Scientist: The target is a rhodanese-like domain-containing protein from Winogradskyella.

Target sequence: MGLLDILFGKKTNSIETYLDNDAIVLDVRTQKEFDAFHFENVVHIPISELKSRVNEVKQRNKPVIAHCKSGVRSARAVSILKANGIDAINGGGLPAMQNVLQ

Starting minibinder: SLEILKEETKKVLEDMVDDVFEDLEDEEIKKRIQEYLEQLEKMLKEMNFEQLMQMIEQIRINMEKFEDPIHLADAFLDMLRGLIENYKKNN

Modelled complex:
Amino acid sequence: MGLLDILFGKKTNSIETYLDNDAIVLDVRTQKEFDAFHFENVVHIPISELKSRVNEVKQRNKPVIAHCKSGVRSARAVSILKANGIDAINGGGLPAMQNVLQ
Amino acid sequence: SLEILKEETKKVLEDMVDDVFEDLEDEEIKKRIQEYLEQLEKMLKEMNFEQLMQMIEQIRINMEKFEDPIHLADAFLDMLRGLIENYKKNN
Repeated sequence: MGLLDILFGKKTNSIETYLDNDAIVLDVRTQKEFDAFHFENVVHIPISELKSRVNEVKQRNKPVIAHCKSGVRSARAVSILKANGIDAINGGGLPAMQNVLQ
Repeated sequence: SLEILKEETKKVLEDMVDDVFEDLEDEEIKKRIQEYLEQLEKMLKEMNFEQLMQMIEQIRINMEKFEDPIHLADAFLDMLRGLIENYKKNN
């Protein structure tokens, strides 16, 4: 049993359920991080801009899986999204998202 | 192996610090976080398997708390301090 299984195993099932329900993946990392690497078919809004741009996400009318590098910024992203009536979960960091998006 | 798990744990802590720093402007809090990280990395070198698994479980529990973002940096600082103090109590 590896560290990734201990930290992310329960979240993987929730992520898969959201993906099955046509959720969008929201990458809240910085532009610099996104340009260096990102998953295909994701929406990118840096966490610092999310409050002011939240209507862009709301208008998609879909559940959201927010992710960042480790899951810490995306935990804050989930709080912002939920405060605006958007169904969202924390997808964690890059390793957790890699495991489910492969 | 124990050494691989130590390195993975170190990487997770460093990635969490990077995440917190991207959303944090208070330089005094950044300094305190960095000091705790350095202490934890030294402690990781000396941990046995049981100590490390206990620390990993504490990290897992605290990650669930980060979905309440009021004072996120303070919550993260509290996690790091708790990890250090729990190790010291067992030594």

Colleague: All the structures and binding outcomes here are predicted rather than measured.

Scientist: What does M16I+E22D do to the binder?

Colleague: Predicted binding is about the same, so the starting design remains the parent. In helix 1, M16 rests on target V72, and E22 on target T30 and R73. The mutant cannot be placed reliably, leaving its contacts unknown.

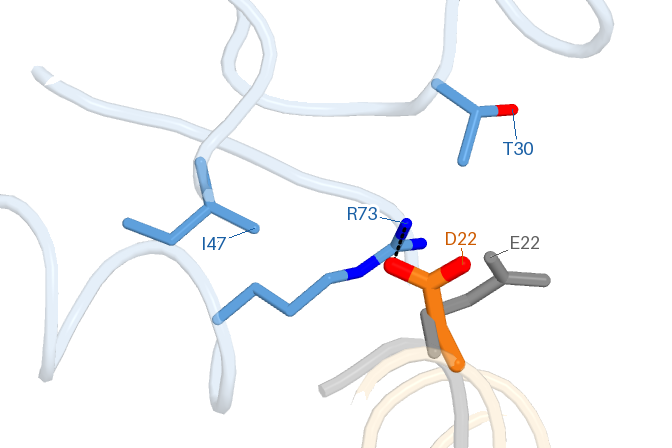
E22D beside target T30, I47 and R73, with the old side chain gray, the new one orange and target residues blue. Only one of the repeated predictions is pictured each time, with dashes for its possible hydrogen bonds; a bond that most other predictions lack is treated as absent in the text.

Scientist: And E8D+D15N+E67F?

Colleague: It is predicted to bind worse. In the parent, E8 touches target L3, D15 forms a salt bridge with target K69, and E67 in helix 3 only grazes the target. Losing the charge at 15 may matter, but the new pose is uncertain.

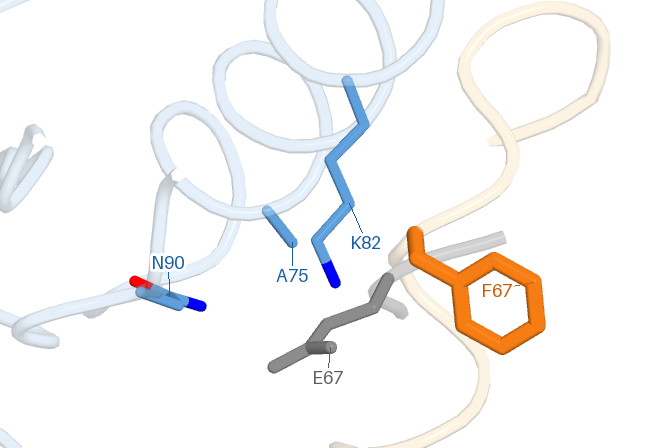
E67F with target A75, K82 and N90.

Scientist: What about E22A alone?

Colleague: Predicted binding is stronger, and this becomes the parent. Alanine gives up target T30 but keeps target R73, while binder L72 in helix 4 gains contact with target R76. A small neutral side chain apparently fits here better than glutamate, despite the nearby arginine.

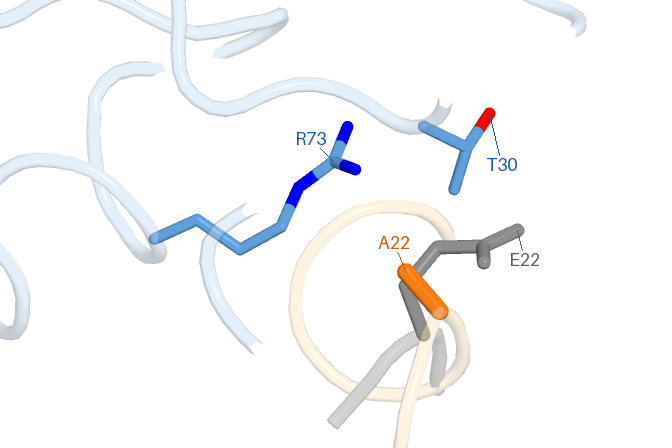
E22A with target T30 and R73.

Scientist: How does E8P+D19A fare?

Colleague: Predicted binding weakens, with no dependable pose. The parent's D19 hydrogen-bonds to the backbone of target K69 through V72 and to target S70's side chain, and pairs with target R73. Alanine can make none of those bonds, though proline may also disturb helix 1 beside target L3.

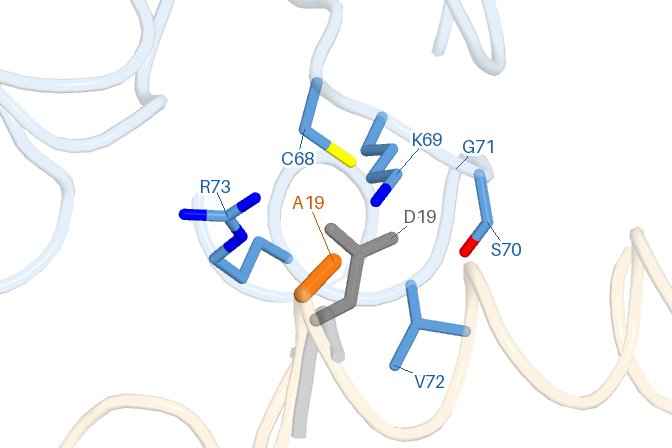
D19A laid onto the parent's pose, with target C68 through R73.

Scientist: And L5M+D15N+E67I?

Colleague: That mutant is predicted to bind worse, and its placement is unclear. Binder L5 normally meets target L3, while E67 lies against target A75 and has a backbone hydrogen bond with target S79. D15N again removes the charge facing target K69, but is not isolated as the cause.

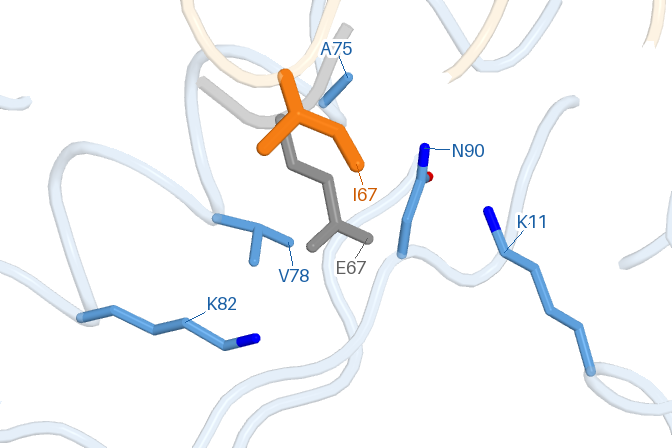
E67I with target K11, A75, V78, K82 and N90.

Scientist: What happens with D19K+F66N?

Colleague: Predicted binding is far weaker. No reliable pose emerges, but lysine would put a positive charge near target R73, at a loop that suits a carboxylate. F66N also removes the helix 3 ring that covers target V72.

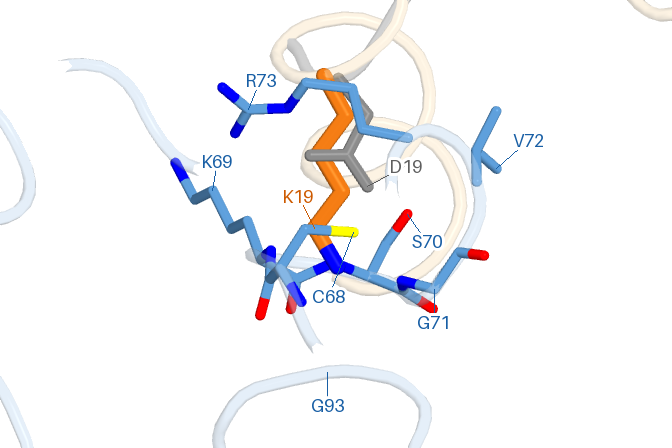
D19K laid onto the parent's pose, with target C68 through R73 and G93.

Scientist: What about L5Q+D19E+D23E?

Colleague: It is predicted to bind worse, with its contacts unresolved. Glutamate keeps the charge at 19 but may be too long for the target loop. Meanwhile, L5Q makes a partner of target L3 polar, and D23E lengthens a residue that just brushes target I47 and S48.

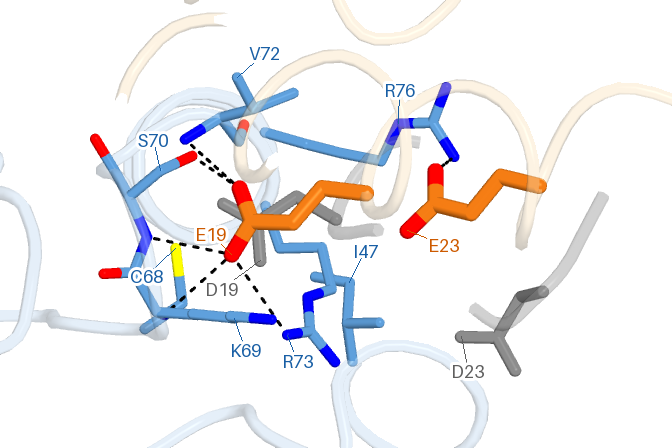
D19E+D23E with target residues including I47, K69, S70, R73 and R76.

Scientist: And E8W+M16L+A22W?

Colleague: Binding is predicted to be weaker. These helix 1 positions face target L3, V72 and R73, respectively. Two tryptophans may crowd the interface, although there is no trustworthy pose to show it.

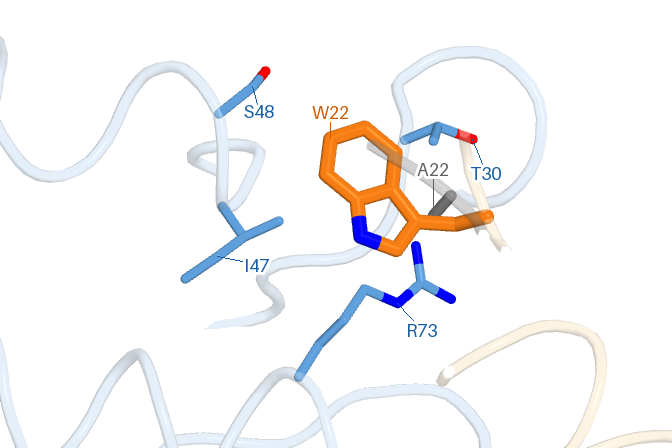
A22W with target T30, I47, S48 and R73.

Scientist: What does V12Q+Q58N+D68Q do?

Colleague: It is predicted to bind far better and becomes the parent. Like valine, Q12 in helix 1 touches target L3 and L7, but its amide adds a hydrogen bond to the backbone of target S70. Binder D15, I56 and M63 also gain contacts with target S70, L7 and G71, respectively. N58 in helix 3 has no lasting contact, and loop residue Q68 only skims target S79, so Q12 is a plausible contributor, though it is not tested alone.

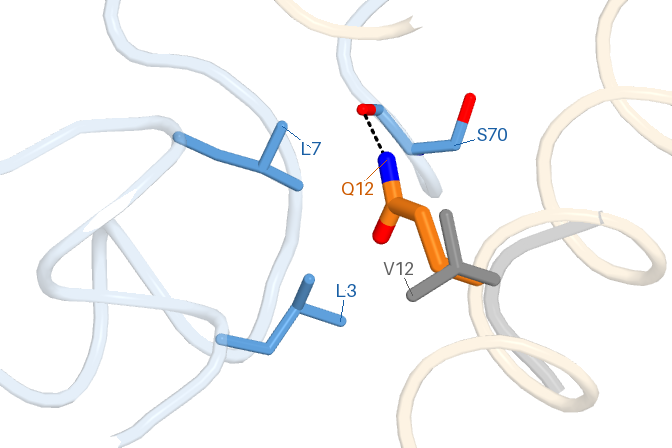
V12Q with target L3, L7 and S70.

Scientist: How about E8D+M16R+I56D?

Colleague: Predicted binding is much weaker. D8 loses the packing and backbone hydrogen bond with target L3, and D56 in helix 3 loses target L3, I6 and L7, a greasy patch ill suited to a charge. R16 keeps target V72 but drops S70. Binder L5 also leaves target L3, and Q12 loses target L7 and S70, suggesting that the interface loosens broadly.

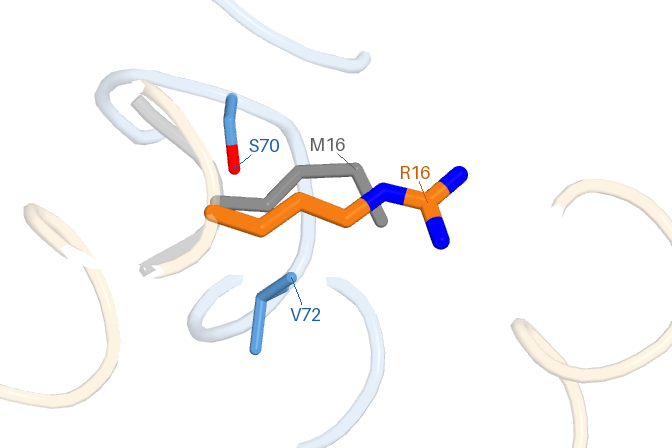
M16R with target S70 and V72.

Scientist: And E8Q+M53L?

Colleague: This one is predicted to bind far worse. The parent's E8 bonds to the backbone of target L3, and M53 in helix 3 leans on target I6. Both substitutions are chemically mild, and without a credible pose the size of the loss is unexplained.

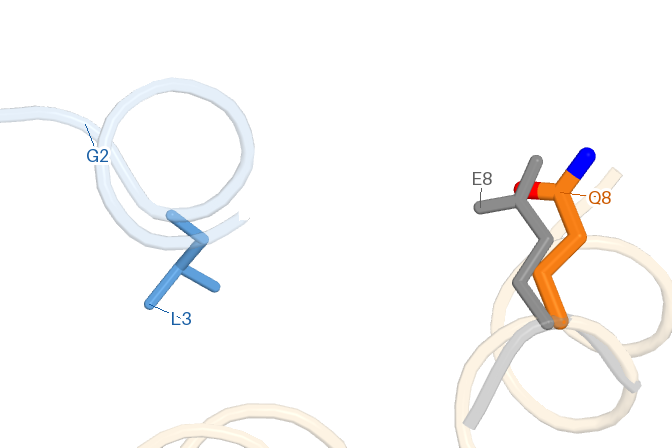
E8Q with target G2 and L3.

Scientist: What about L5I+D19P?

Colleague: Predicted binding is far weaker, and the pose is unsettled. Proline removes the carboxylate that grips the target loop and probably distorts helix 1. L5I also reshapes a side chain facing target L3.

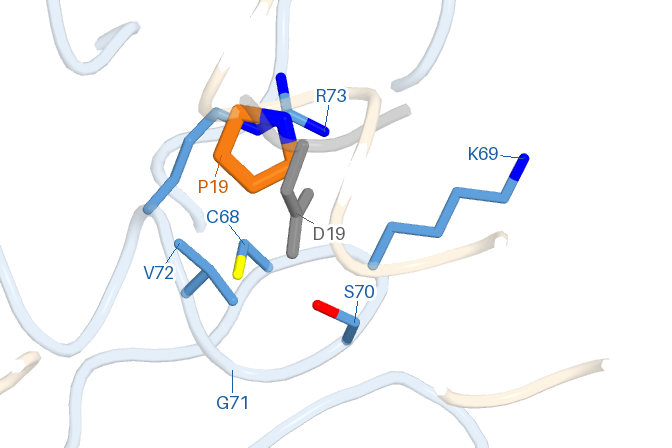
D19P laid onto the parent's pose, with target C68 through R73.

Scientist: And D19I+M53F+M63S?

Colleague: It too is predicted to bind far worse, with no clear placement. Isoleucine cannot replace the polar bonds of D19. In helix 3, M53F adds bulk by target I6, and M63S shortens the side chain covering target G71 and V72. Any of these could contribute.

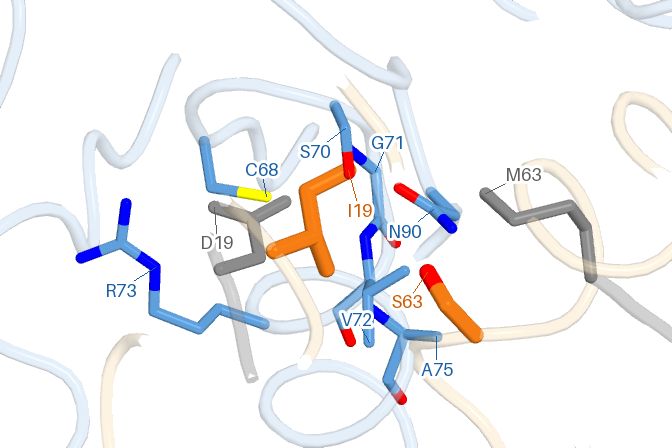
D19I+M63S laid onto the parent's pose, with target residues including S70, G71, V72 and R73.

Scientist: What does I70E do by itself?

Colleague: Predicted binding is weaker. Either residue in this binder loop only grazes target R76. Binder E67 and P69 gain backbone hydrogen bonds with target S79 and R76, but M63 loses target V72, and E67 loses its salt bridge to target K11. The cost may therefore be indirect.

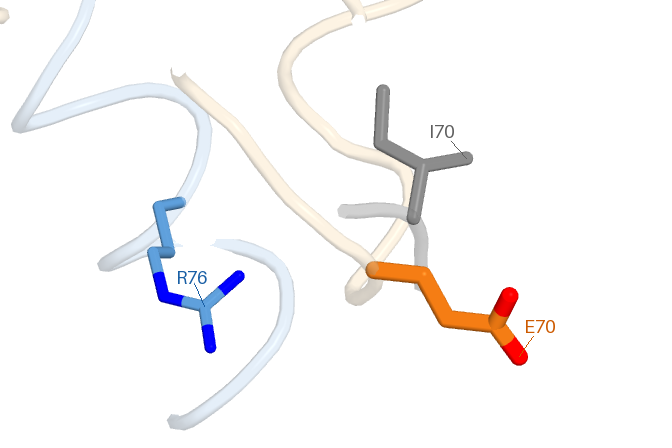
I70E with target R76.

Scientist: How does Q12V+M63F fare?

Colleague: It is predicted to bind worse. V12 retains target L3 and L7 but lacks the hydrogen bond to target S70, which binder D15 also stops touching. F63 keeps target G71 and V72 and adds F8 and S70. Wider packing seemingly does not compensate, which fits a role for Q12, although phenylalanine could itself be unfavorable.

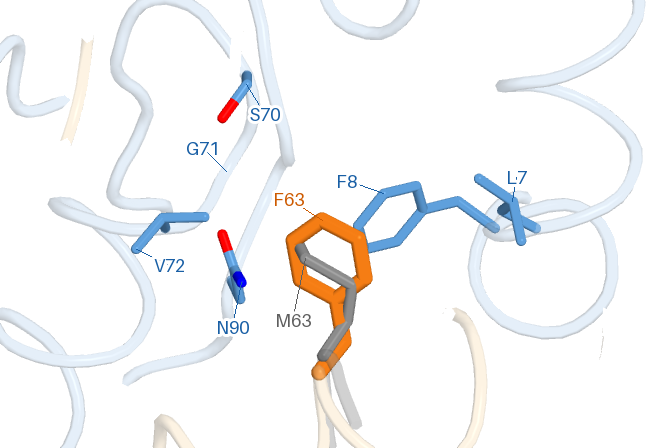
M63F with target L7, F8, S70, G71, V72 and N90.

Scientist: And D23N+F49Y?

Colleague: Predicted binding is stronger, making this the parent. N23 in helix 1 still brushes target I47 and S48, and now R73 too. Neither ring at 49 in helix 3 makes steady contact with the target, so the contacts do not really explain the gain.

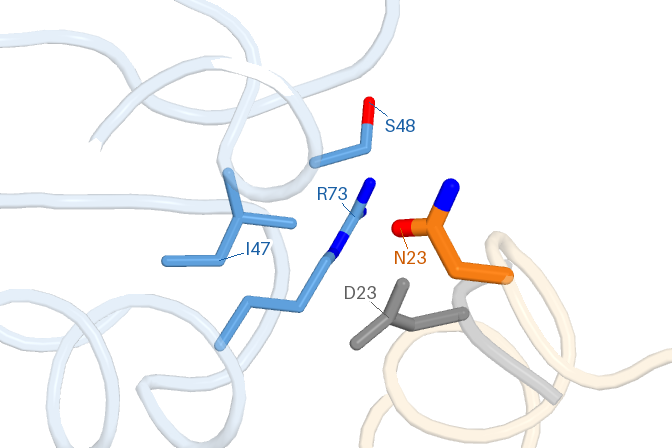
D23N with target I47, S48 and R73.

Scientist: What about N62R+L77M?

Colleague: That mutant is predicted to bind worse. These positions in helices 3 and 4 have no stable target contact before or after. Yet binder M63 loses target G71 and V72, perhaps through a shift in helix packing.

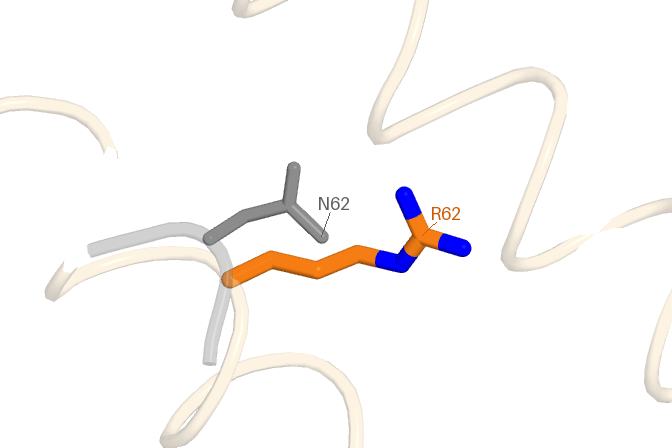
N62R, with no target residue close enough to be drawn.

Scientist: Which design comes out best overall?

Colleague: The one carrying V12Q+E22A+D23N+F49Y+Q58N+D68Q. It is predicted to bind far better than the start, with a confidently modelled interface.

Final sequence: SLEILKEETKKQLEDMVDDVFANLEDEEIKKRIQEYLEQLEKMLKEMNYEQLMQMIENIRINMEKFEQPIHLADAFLDMLRGLIENYKKNN

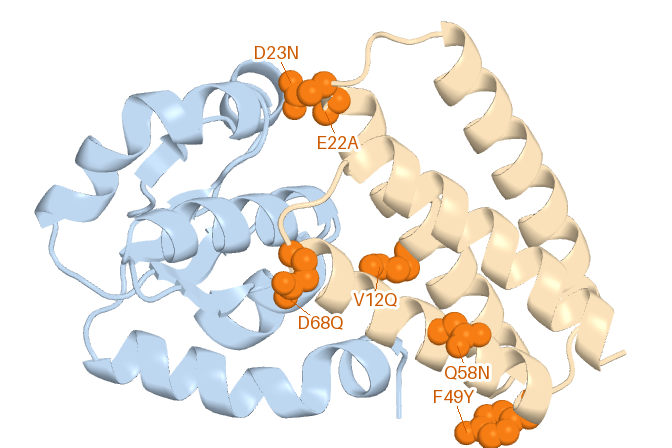
The final complex, with the target pale blue, the binder pale orange and side chains that differ from the start as orange spheres.

Scientist: So what does this target want from a binder?

Colleague: The predictions favor a polar grip on the target loop around S70. Aspartate at binder 19 accepts backbone hydrogen bonds there and pairs with target R73, acidic D15 and D18 meet target K69, and Q12 links the loop to target L3 and L7. They also favor hydrophobic cover: binder L5, M53 and I56 on the target's L3, I6 and L7 patch, and binder M16, M63, F66 and L72 around target V72. At the edges, glutamates at binder 8 and 67 engage target L3 and K11, and alanine suits binder 22.

They disfavor every mutant that replaces D19, though each carries other substitutions too. The same caveat applies to prolines in helix 1 and to charged or polar replacements in the hydrophobic cover. Glutamate at binder 70 is disfavored on its own, and even substitutions with no direct target contact can weaken predicted binding.